# Designing a nanobody against a WYL domain-containing protein from Sutterellaceae

Target sequence: MVSVLEDAIRSRRVVTFHYDGLPRIVEPFLIGTTTAGRPALRGFQTGGGSQSGRVPGWHLFSLDKIVGITMTPTTFSGVRDGYNPADKGMSAIGLHV

Starting nanobody, numbered sequentially along the chain: QVQLQESGGGLVQAGGSLRLSCAASGRTFSTTDMAWFRQTPGKEREFVAAIFGPLNITLYADSVKGRLTISRGNAKNTVSLQMNVLKPDDTAVYYCAAEDEESGRGYGYWGQGTQVTVSS

Here is the predicted structure of the unmutated complex.
């Protein structure tokens, strides 16, 4: 799963997965460790559902809750308003756009 | 104004097939994210299949991969779920859902559901 996310971030490819029982289509921007110590993905969700956040919008996904991740052939620009590569929600930042 | 109406449910023997349809009215859904969910009594509603955006990217629950296929109709704002090799565990009420862009919460429109019963 982590290798799929890293490949998608490097190649700027859109991913799909389930999260909290809802389908998600997401532009993956950044992997890191949150300030609470959890591995997470910062992504811009372009479609699907969400229980607590807006769609479309920025979301923080705990890696251990991501299910059925698939890299799609669709690419994204890697440029979006609100993206901060020095993500303040992360205590450690890994691979990022 | 937006309404979703499921059809095509019914009783079928295990190993059989059904095709569910969801007719949408009130606006154009040709590029709208849509999905099928199902629910059995006493359990939470579960995701079955989704179709995203104008490029029709699909996503399936692991329990249905290879047996169920979501697609858009070319006309009449329809989304279909082709269900093959049905199992008794597929017995559920199936709901069509569509994105409500105004709410910002994802799937804001839901149909009334259609019963699928798979007998052994």
């Amino acid at each position: 799963m982590v290798s799929v996310l890293e490949d998608a971030i490097r190649s700027r490819r859109v991913v799909t997965f389930h999260y909290d029982g809802l389908p998600r289509i997401v532009e993956p921007f950044l992997i890191g460790t949150t300030t609470a110590g959890r591995p997470a993905l910062r992504g811009f969700q372009t479609g699907g559902g969400s229980q607590s956040g807006r769609v479309p919008g920025w979301h923080l996904f705990s890696l251990d809750k991501i299910v059925g991740i698939t890299m799609t052939p669709t690419t994204f620009s890697g440029v979006r308003d609100g993206y901060n590569p020095a993500d303040k929600g992360m205590s450690a930042i890994g691979l990022h756009v | 104004q937006v309404q979703l109406q499921e059809s095509g449910g019914g009783l079928v023997q295990a190993g059989g097939s059904l095709r569910l349809s969801c007719a949408a009215s009130g606006r154009t859904f040709s590029t709208t994210d849509m999905a099928w969910f199902r629910q059995t009594p006493g359990k939470e509603r579960e995701f079955v299949a989704a179709i995203f955006g104008p490029l029709n990217i699909t996503l399936y629950a692991d329990s249905v991969k290879g047996r169920l296929t979501i697609s858009r109709g070319n006309a009449k704002n329809t989304v279909s779920l082709q269900m093959n090799v049905l199992k008794p565990d597929d017995t559920a009420v199936y709901y069509c859902a569509a994105e409500d862009e105004e709410s910002g919460r994802g799937y804001g429109y839901w149909g009334q559901g259609t019963q699928v019963t798979v007998s052994s």

All structures and binding changes here are computed predictions, not laboratory measurements.

## Trial 1: F52L/L55H/Y107F

F52L/L55H/Y107F: keep or toss, binding-wise?

Prediction: Toss; modelled binding is far worse than for the starting design, our baseline. The binder's Phe52 rests against target Thr16, Pro23, Arg24 and Ile25, its Tyr107 against Pro23, Gly48 and Gly49, and its Leu55 only grazes Thr74. Losing a ring at 52 or a hydroxyl at 107 could spoil the fit, but the variant has no reliable placement to inspect.

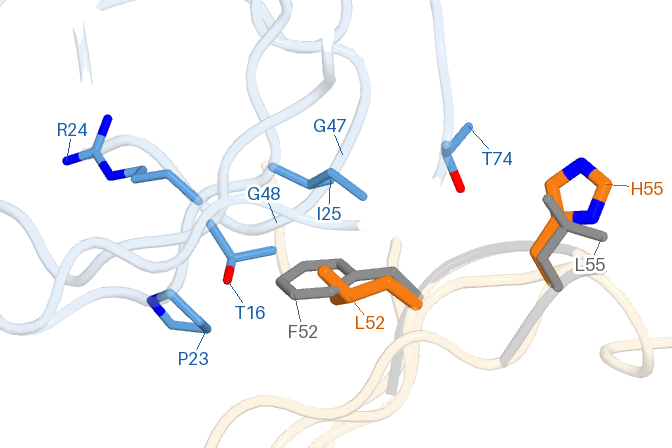
F52L/L55H overlaid on the baseline pose near target Thr16, Ile25 and Thr74, with old side chains gray, new ones orange and target residues blue. Throughout, dashed lines are the polar contacts of just the one model drawn; the text follows the consensus of the predictions, so the two can differ.

## Trial 2: D33W/S103E/R105N

What happens to binding in the D33W/S103E/R105N variant?

Prediction: It likely drops steeply. In the baseline, binder Asp33 and Arg105 hydrogen-bond to the backbone of target Gly48 and Gln51, respectively, while binder Ser103 brushes Arg54. Bulky tryptophan may crowd the target loop, and asparagine lacks arginine's reach, though the uncertain pose confirms neither idea.

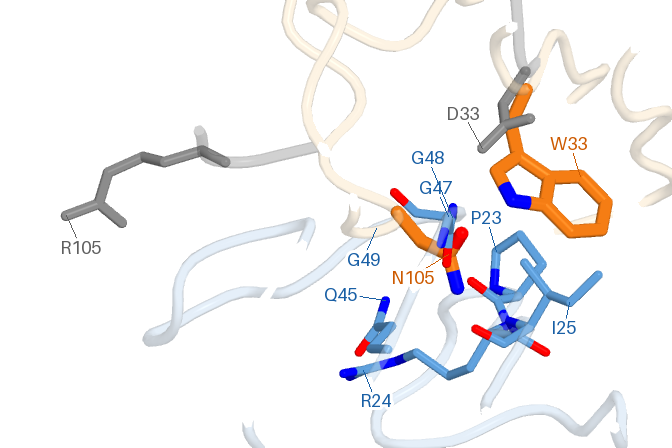
R105N and D33W overlaid on the baseline pose near target Gly47, Gly48 and Gly49.

## Trial 3: L59G

Any binding penalty from L59G?

Prediction: Yes, a large one, and the model no longer docks the binder convincingly. Binder Leu59, in CDR2, lies against target Thr16, Phe17 and Pro23. Glycine has no side chain to cover that patch and makes the backbone more flexible. Since this replacement comes alone, leucine's nonpolar bulk probably matters here.

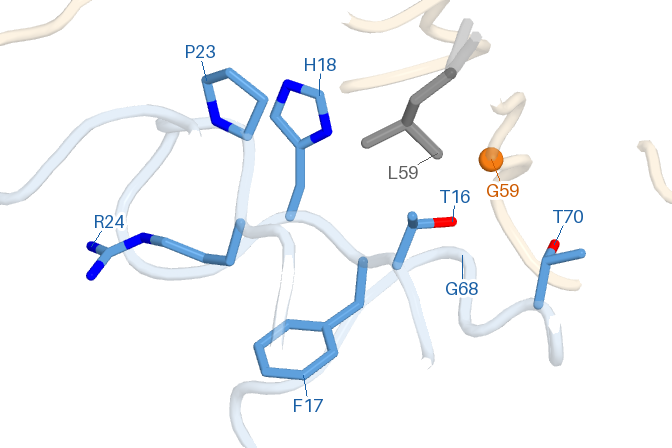
L59G beside target Thr16, Phe17 and Pro23.

## Trial 4: D33G/S103Y/R105M

Is the D33G/S103Y/R105M variant likely to gain or lose affinity for the target?

Prediction: Likely to lose a great deal. Glycine and methionine cannot reproduce the side-chain hydrogen bonds from binder Asp33 and Arg105 to the target backbone, and tyrosine adds bulk near target Arg54. With three replacements and no dependable pose, the cause stays open.

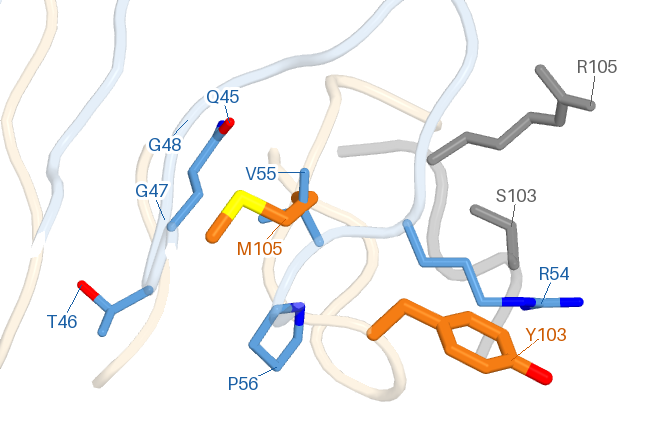
R105M and S103Y overlaid on the baseline pose near target Arg54, Val55 and Pro56.

## Trial 5: E99Q/S103Q/G104Y

Could E99Q/S103Q/G104Y cost the binder some of its grip on the target?

Prediction: No, the modelled grip tightens, and this becomes the baseline. In CDR3, binder Tyr104 keeps glycine's backbone hydrogen bond with target Val55 and adds a ring against target Arg54. Binder Gln99 now grazes Val55, Gln103 has no steady contact, and Arg105 gains a backbone hydrogen bond with target Ser50. Aromatic rings pair well with arginine, so the tyrosine is a plausible contributor, but it is not tested alone.

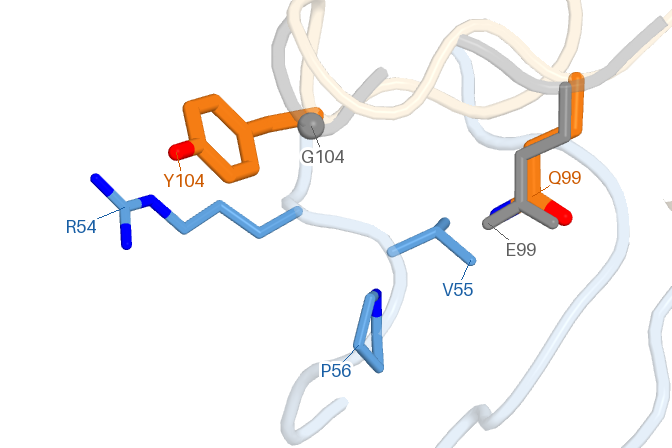
G104Y and E99Q beside target Arg54, Val55 and Pro56.

## Trial 6: L55H/I57H/L59N

L55H/I57H/L59N: keep or toss, binding-wise?

Prediction: Toss; computed binding worsens sharply, leaving no clear pose. Three nonpolar CDR2 side chains turn polar. Binder Leu55 skims target Thr74, Ile57 leans on Thr72, and Leu59 covers Thr16, Phre17 and Pro23. Together with L59G, this suggests that these target strands prefer hydrophobic partners.

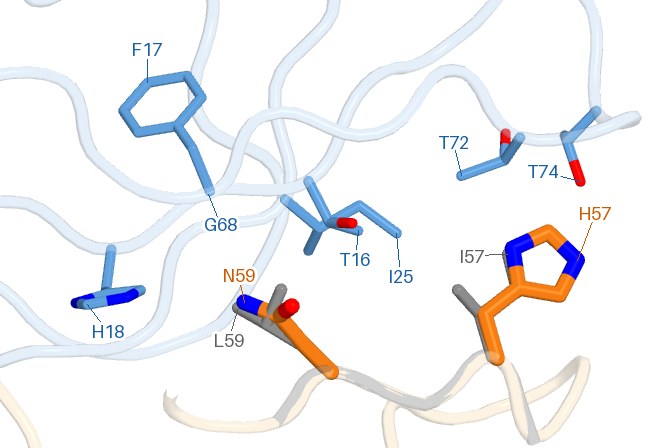
L59N and I57H overlaid on the baseline pose near target Thr16, Phe17 and Thr72.

## Trial 7: D33E/F52Y/Y104E

What happens to binding in the D33E/F52Y/Y104E variant?

Prediction: It likely falls a long way. Binder Asp33, bonded to target Gly48, grows longer, and binder Phe52 gains a hydroxyl where it nestles between target strands and loop. Glutamate at binder position 104 could in principle pair with target Arg54, but it sacrifices the ring. No trustworthy pose shows which change hurts.

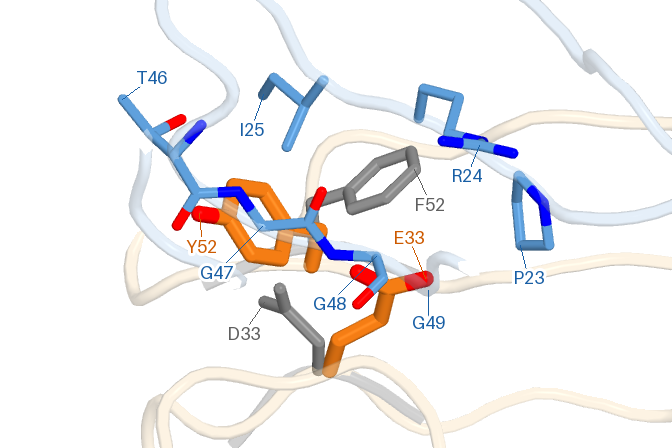
F52Y and D33E overlaid on the baseline pose near target Ile25, Gly47 and Gly48.

## Trial 8: D33Y/F52V/Q99M

Any binding penalty from D33Y/F52V/Q99M?

Prediction: Yes, a heavy one, with the binder's position unresolved. Valine is probably too small to span target Thr16, Ile25 and Gly48 as binder Phe52 does. Tyrosine may also be too large to replace binder Asp33 beside Gly48. Binder Gln99 has only a glancing contact with target Val55 to lose.

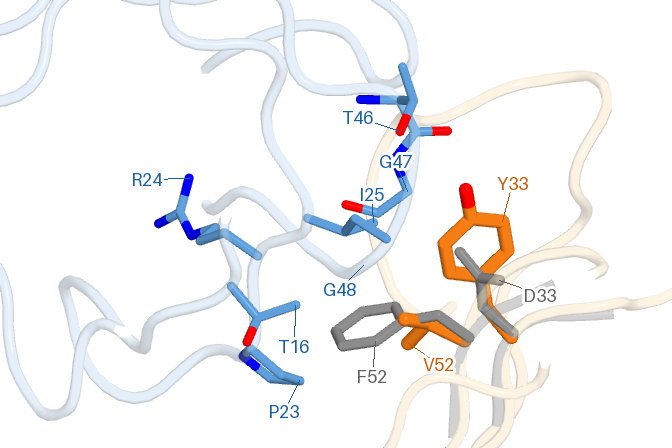
F52V and D33Y overlaid on the baseline pose near target Thr16, Ile25 and Gly48.

## Trial 9: R105I

Is the R105I variant likely to gain or lose affinity for the target?

Prediction: Likely to gain a great deal, making it the new baseline. Binder Arg105 hydrogen-bonds to the backbone of target Ser50 and Gln51; Ile105 instead forms a backbone-to-backbone bond with target Val55. Isoleucine's branched side chain favors an extended backbone, which may encourage this pairing.

The interface also shifts elsewhere. Binder Tyr104 gains contact with target Val55, binder Leu59 trades target Phe17 for His18, and the backbone of binder Tyr60 hydrogen-bonds to His18. Binder Asp33 loses its bond to target Gly48, and binder Phe52 leaves target Arg24. The overall fit seems to outweigh the lost contacts.

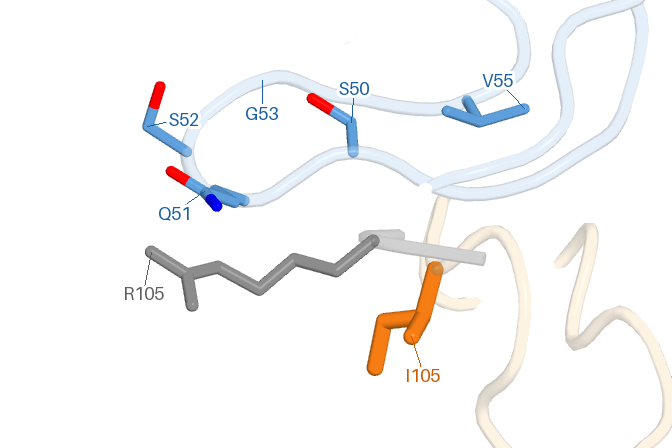
R105I beside target Ser50, Gln51 and Val55.

## Trial 10: F52I/Y104R/Y107S

Could F52I/Y104R/Y107S cost the binder some of its grip on the target?

Prediction: Yes, the modelled grip loosens badly, and no firm pose emerges. The binder loses three rings: Phe52 by target Thr16 and Ile25, Tyr104 along Arg54 to Pro56, and Tyr107 over Pro23, Gly48 and Gly49. The new arginine might also repel target Arg54.

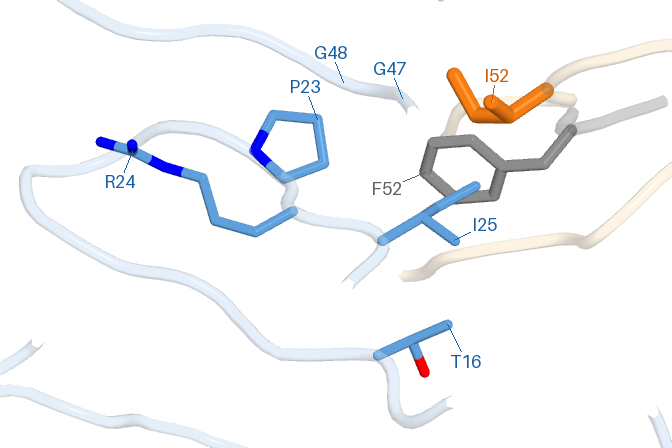
F52I beside target Thr16, Ile25 and Gly48.

## Trial 11: P54K/L55I/E101I

P54K/L55I/E101I: keep or toss, binding-wise?

Prediction: Keep; computed binding improves, and all three replacements join the baseline. Binder Glu101 only skims target Pro56, whereas Ile101 settles against it, a natural match for proline's nonpolar ring. Binder position 54 still makes no steady contact, and position 55 still just brushes target Thr74. The contacts point to Ile101, although no trial isolates it.

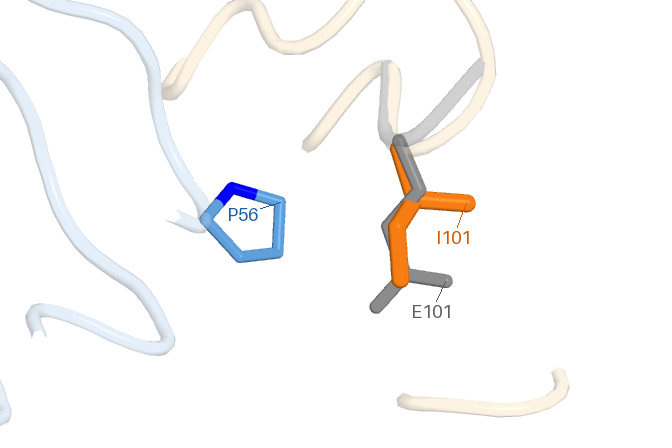
E101I beside target Pro56.

## Trial 12: F52Q/Y104I/G106Y

What happens to binding in the F52Q/Y104I/G106Y variant?

Prediction: It likely plunges. The binder gives up the rings of Phe52 and Tyr104, which cover the target's strands and its Arg54 loop, respectively. Binder Gly106 sits close to target Gly48, Gly49 and Val55, where tyrosine may find no room. The pose is too uncertain to check.

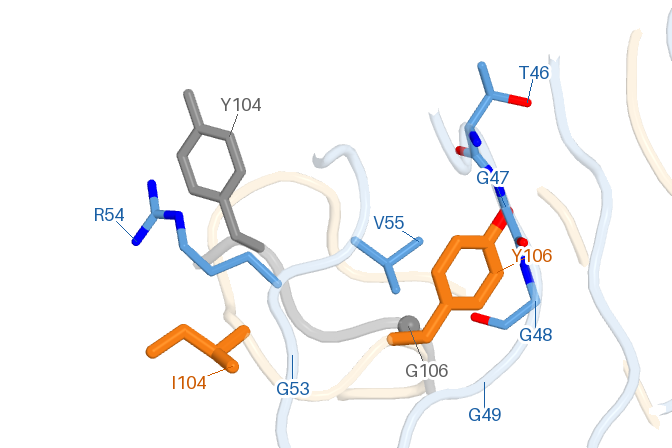
Y104I and G106Y overlaid on the baseline pose near target Gly48, Arg54 and Val55.

## Trial 13: F52I

Any binding penalty from F52I?

Prediction: Yes, a severe one; this replacement alone leaves the binder without a credible placement. Binder Phe52 bridges target Thr16, Ile25 and Gly48. Isoleucine is also hydrophobic, so the site probably needs the ring's size and flat shape. This loss could be enough to account for trial 10.

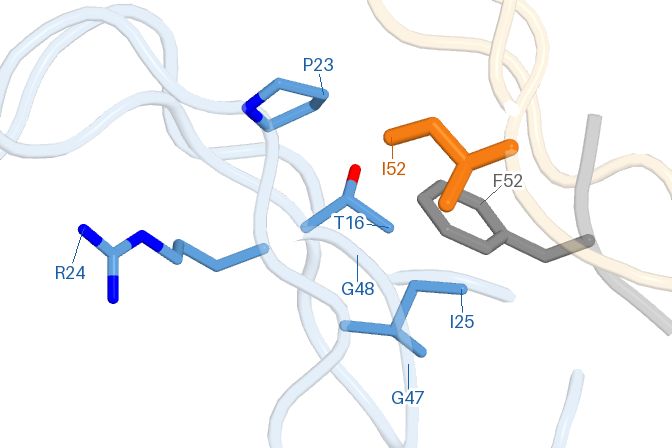
F52I beside target Thr16, Ile25 and Gly48.

## Trial 14: F52L/G106P/Y107H

Is the F52L/G106P/Y107H variant likely to gain or lose affinity for the target?

Prediction: Likely to lose heavily, again without a settled pose. Binder Phe52 loses its ring, proline constrains CDR3 beside the target's Val55, and histidine offers target Pro23, Gly48 and Gly49 a smaller, more polar face than binder Tyr107. Any of these could contribute.

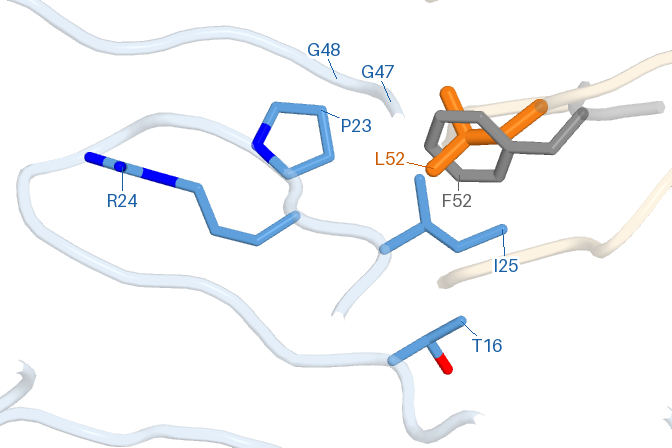
F52L beside target Thr16, Ile25 and Gly48.

## Trial 15: I101M/Y104H/I105R

Could I101M/Y104H/I105R cost the binder some of its grip on the target?

Prediction: Yes, the modelled grip weakens greatly and the docking becomes doubtful. All three binder positions meet the target's stretch from Arg54 to Pro56. Restoring Arg105 undoes the replacement from trial 9, making it a suspect, while flexible methionine and smaller histidine may also fit less snugly.

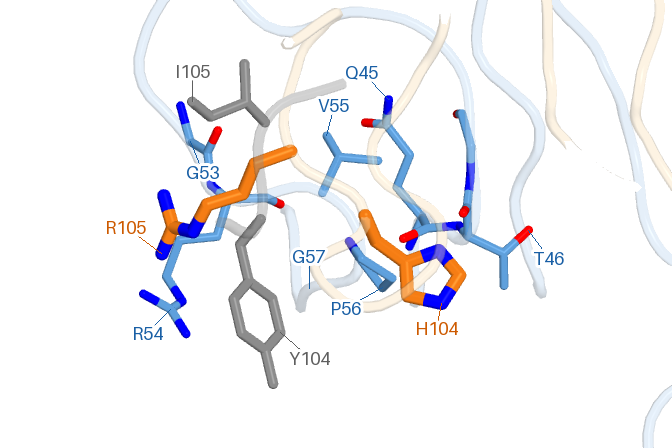
Y104H and I105R overlaid on the baseline pose near target Arg54, Val55 and Pro56.

## Trial 16: F52Q/Y104W/Y107F

F52Q/Y104W/Y107F: keep or toss, binding-wise?

Prediction: Toss; computed binding is far worse, with no convincing pose. Binder positions 104 and 107 stay aromatic, but polar glutamine replaces the binder's Phe52 beside target Ile25. Given trial 13, losing that ring may suffice, so this says little about the other two replacements.

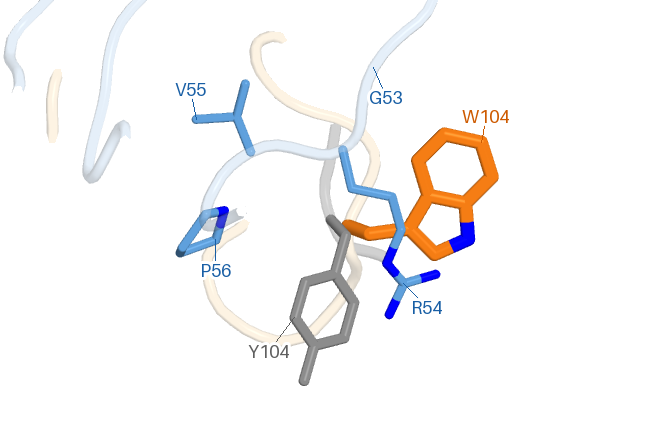
Y104W overlaid on the baseline pose near target Arg54, Val55 and Pro56.

## The final design: P54K/L55I/E99Q/E101I/S103Q/G104Y/R105I

The best design is the baseline from trial 11. It is predicted to bind far better than the starting nanobody, with a confidently modelled interface.

Final sequence: QVQLQESGGGLVQAGGSLRLSCAASGRTFSTTDMAWFRQTPGKEREFVAAIFGKINITLYADSVKGRLTISRGNAKNTVSLQMNVLKPDDTAVYYCAAQDIEQYIGYGYWGQGTQVTVSS

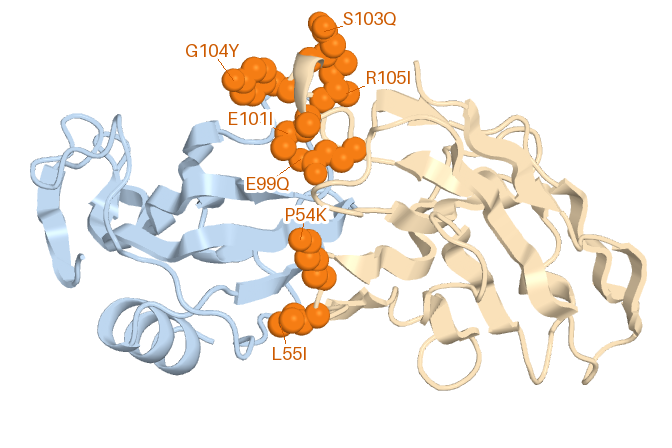
The whole final complex, with the target pale blue, the binder pale orange and side chains that differ from the start as orange spheres.

## What this target wants from a binder

On the target's strands, the predictions favor hydrophobic cover. Binder Phe52 and Leu59 have the clearest support, since replacing either alone is very costly. Around them, binder Phe37 meets target Leu22, Phe47 and Ala50 meet Pro23, and Ile57 meets Thr72, while the backbone of binder Tyr60 bonds to target His18.

On the target's loops, they favor backbone pairing flanked by aromatic and branched side chains. Binder Tyr104 and Ile105 both hydrogen-bond to the backbone of target Val55, with Tyr104 lying along Arg54 to Pro56. Binder Ile101 rests on target Pro56, Tyr107 covers Pro23, Gly48 and Gly49, and Gln99 bonds to the backbone of Thr46.

The predictions argue against swapping the binder's Phe52 ring for an aliphatic side chain, stripping Leu59 to glycine or having arginine at 105. Polar replacements across binder positions 55, 57 and 59, and bulky or rigid ones at 106, also fare poorly, but are tested only in combination.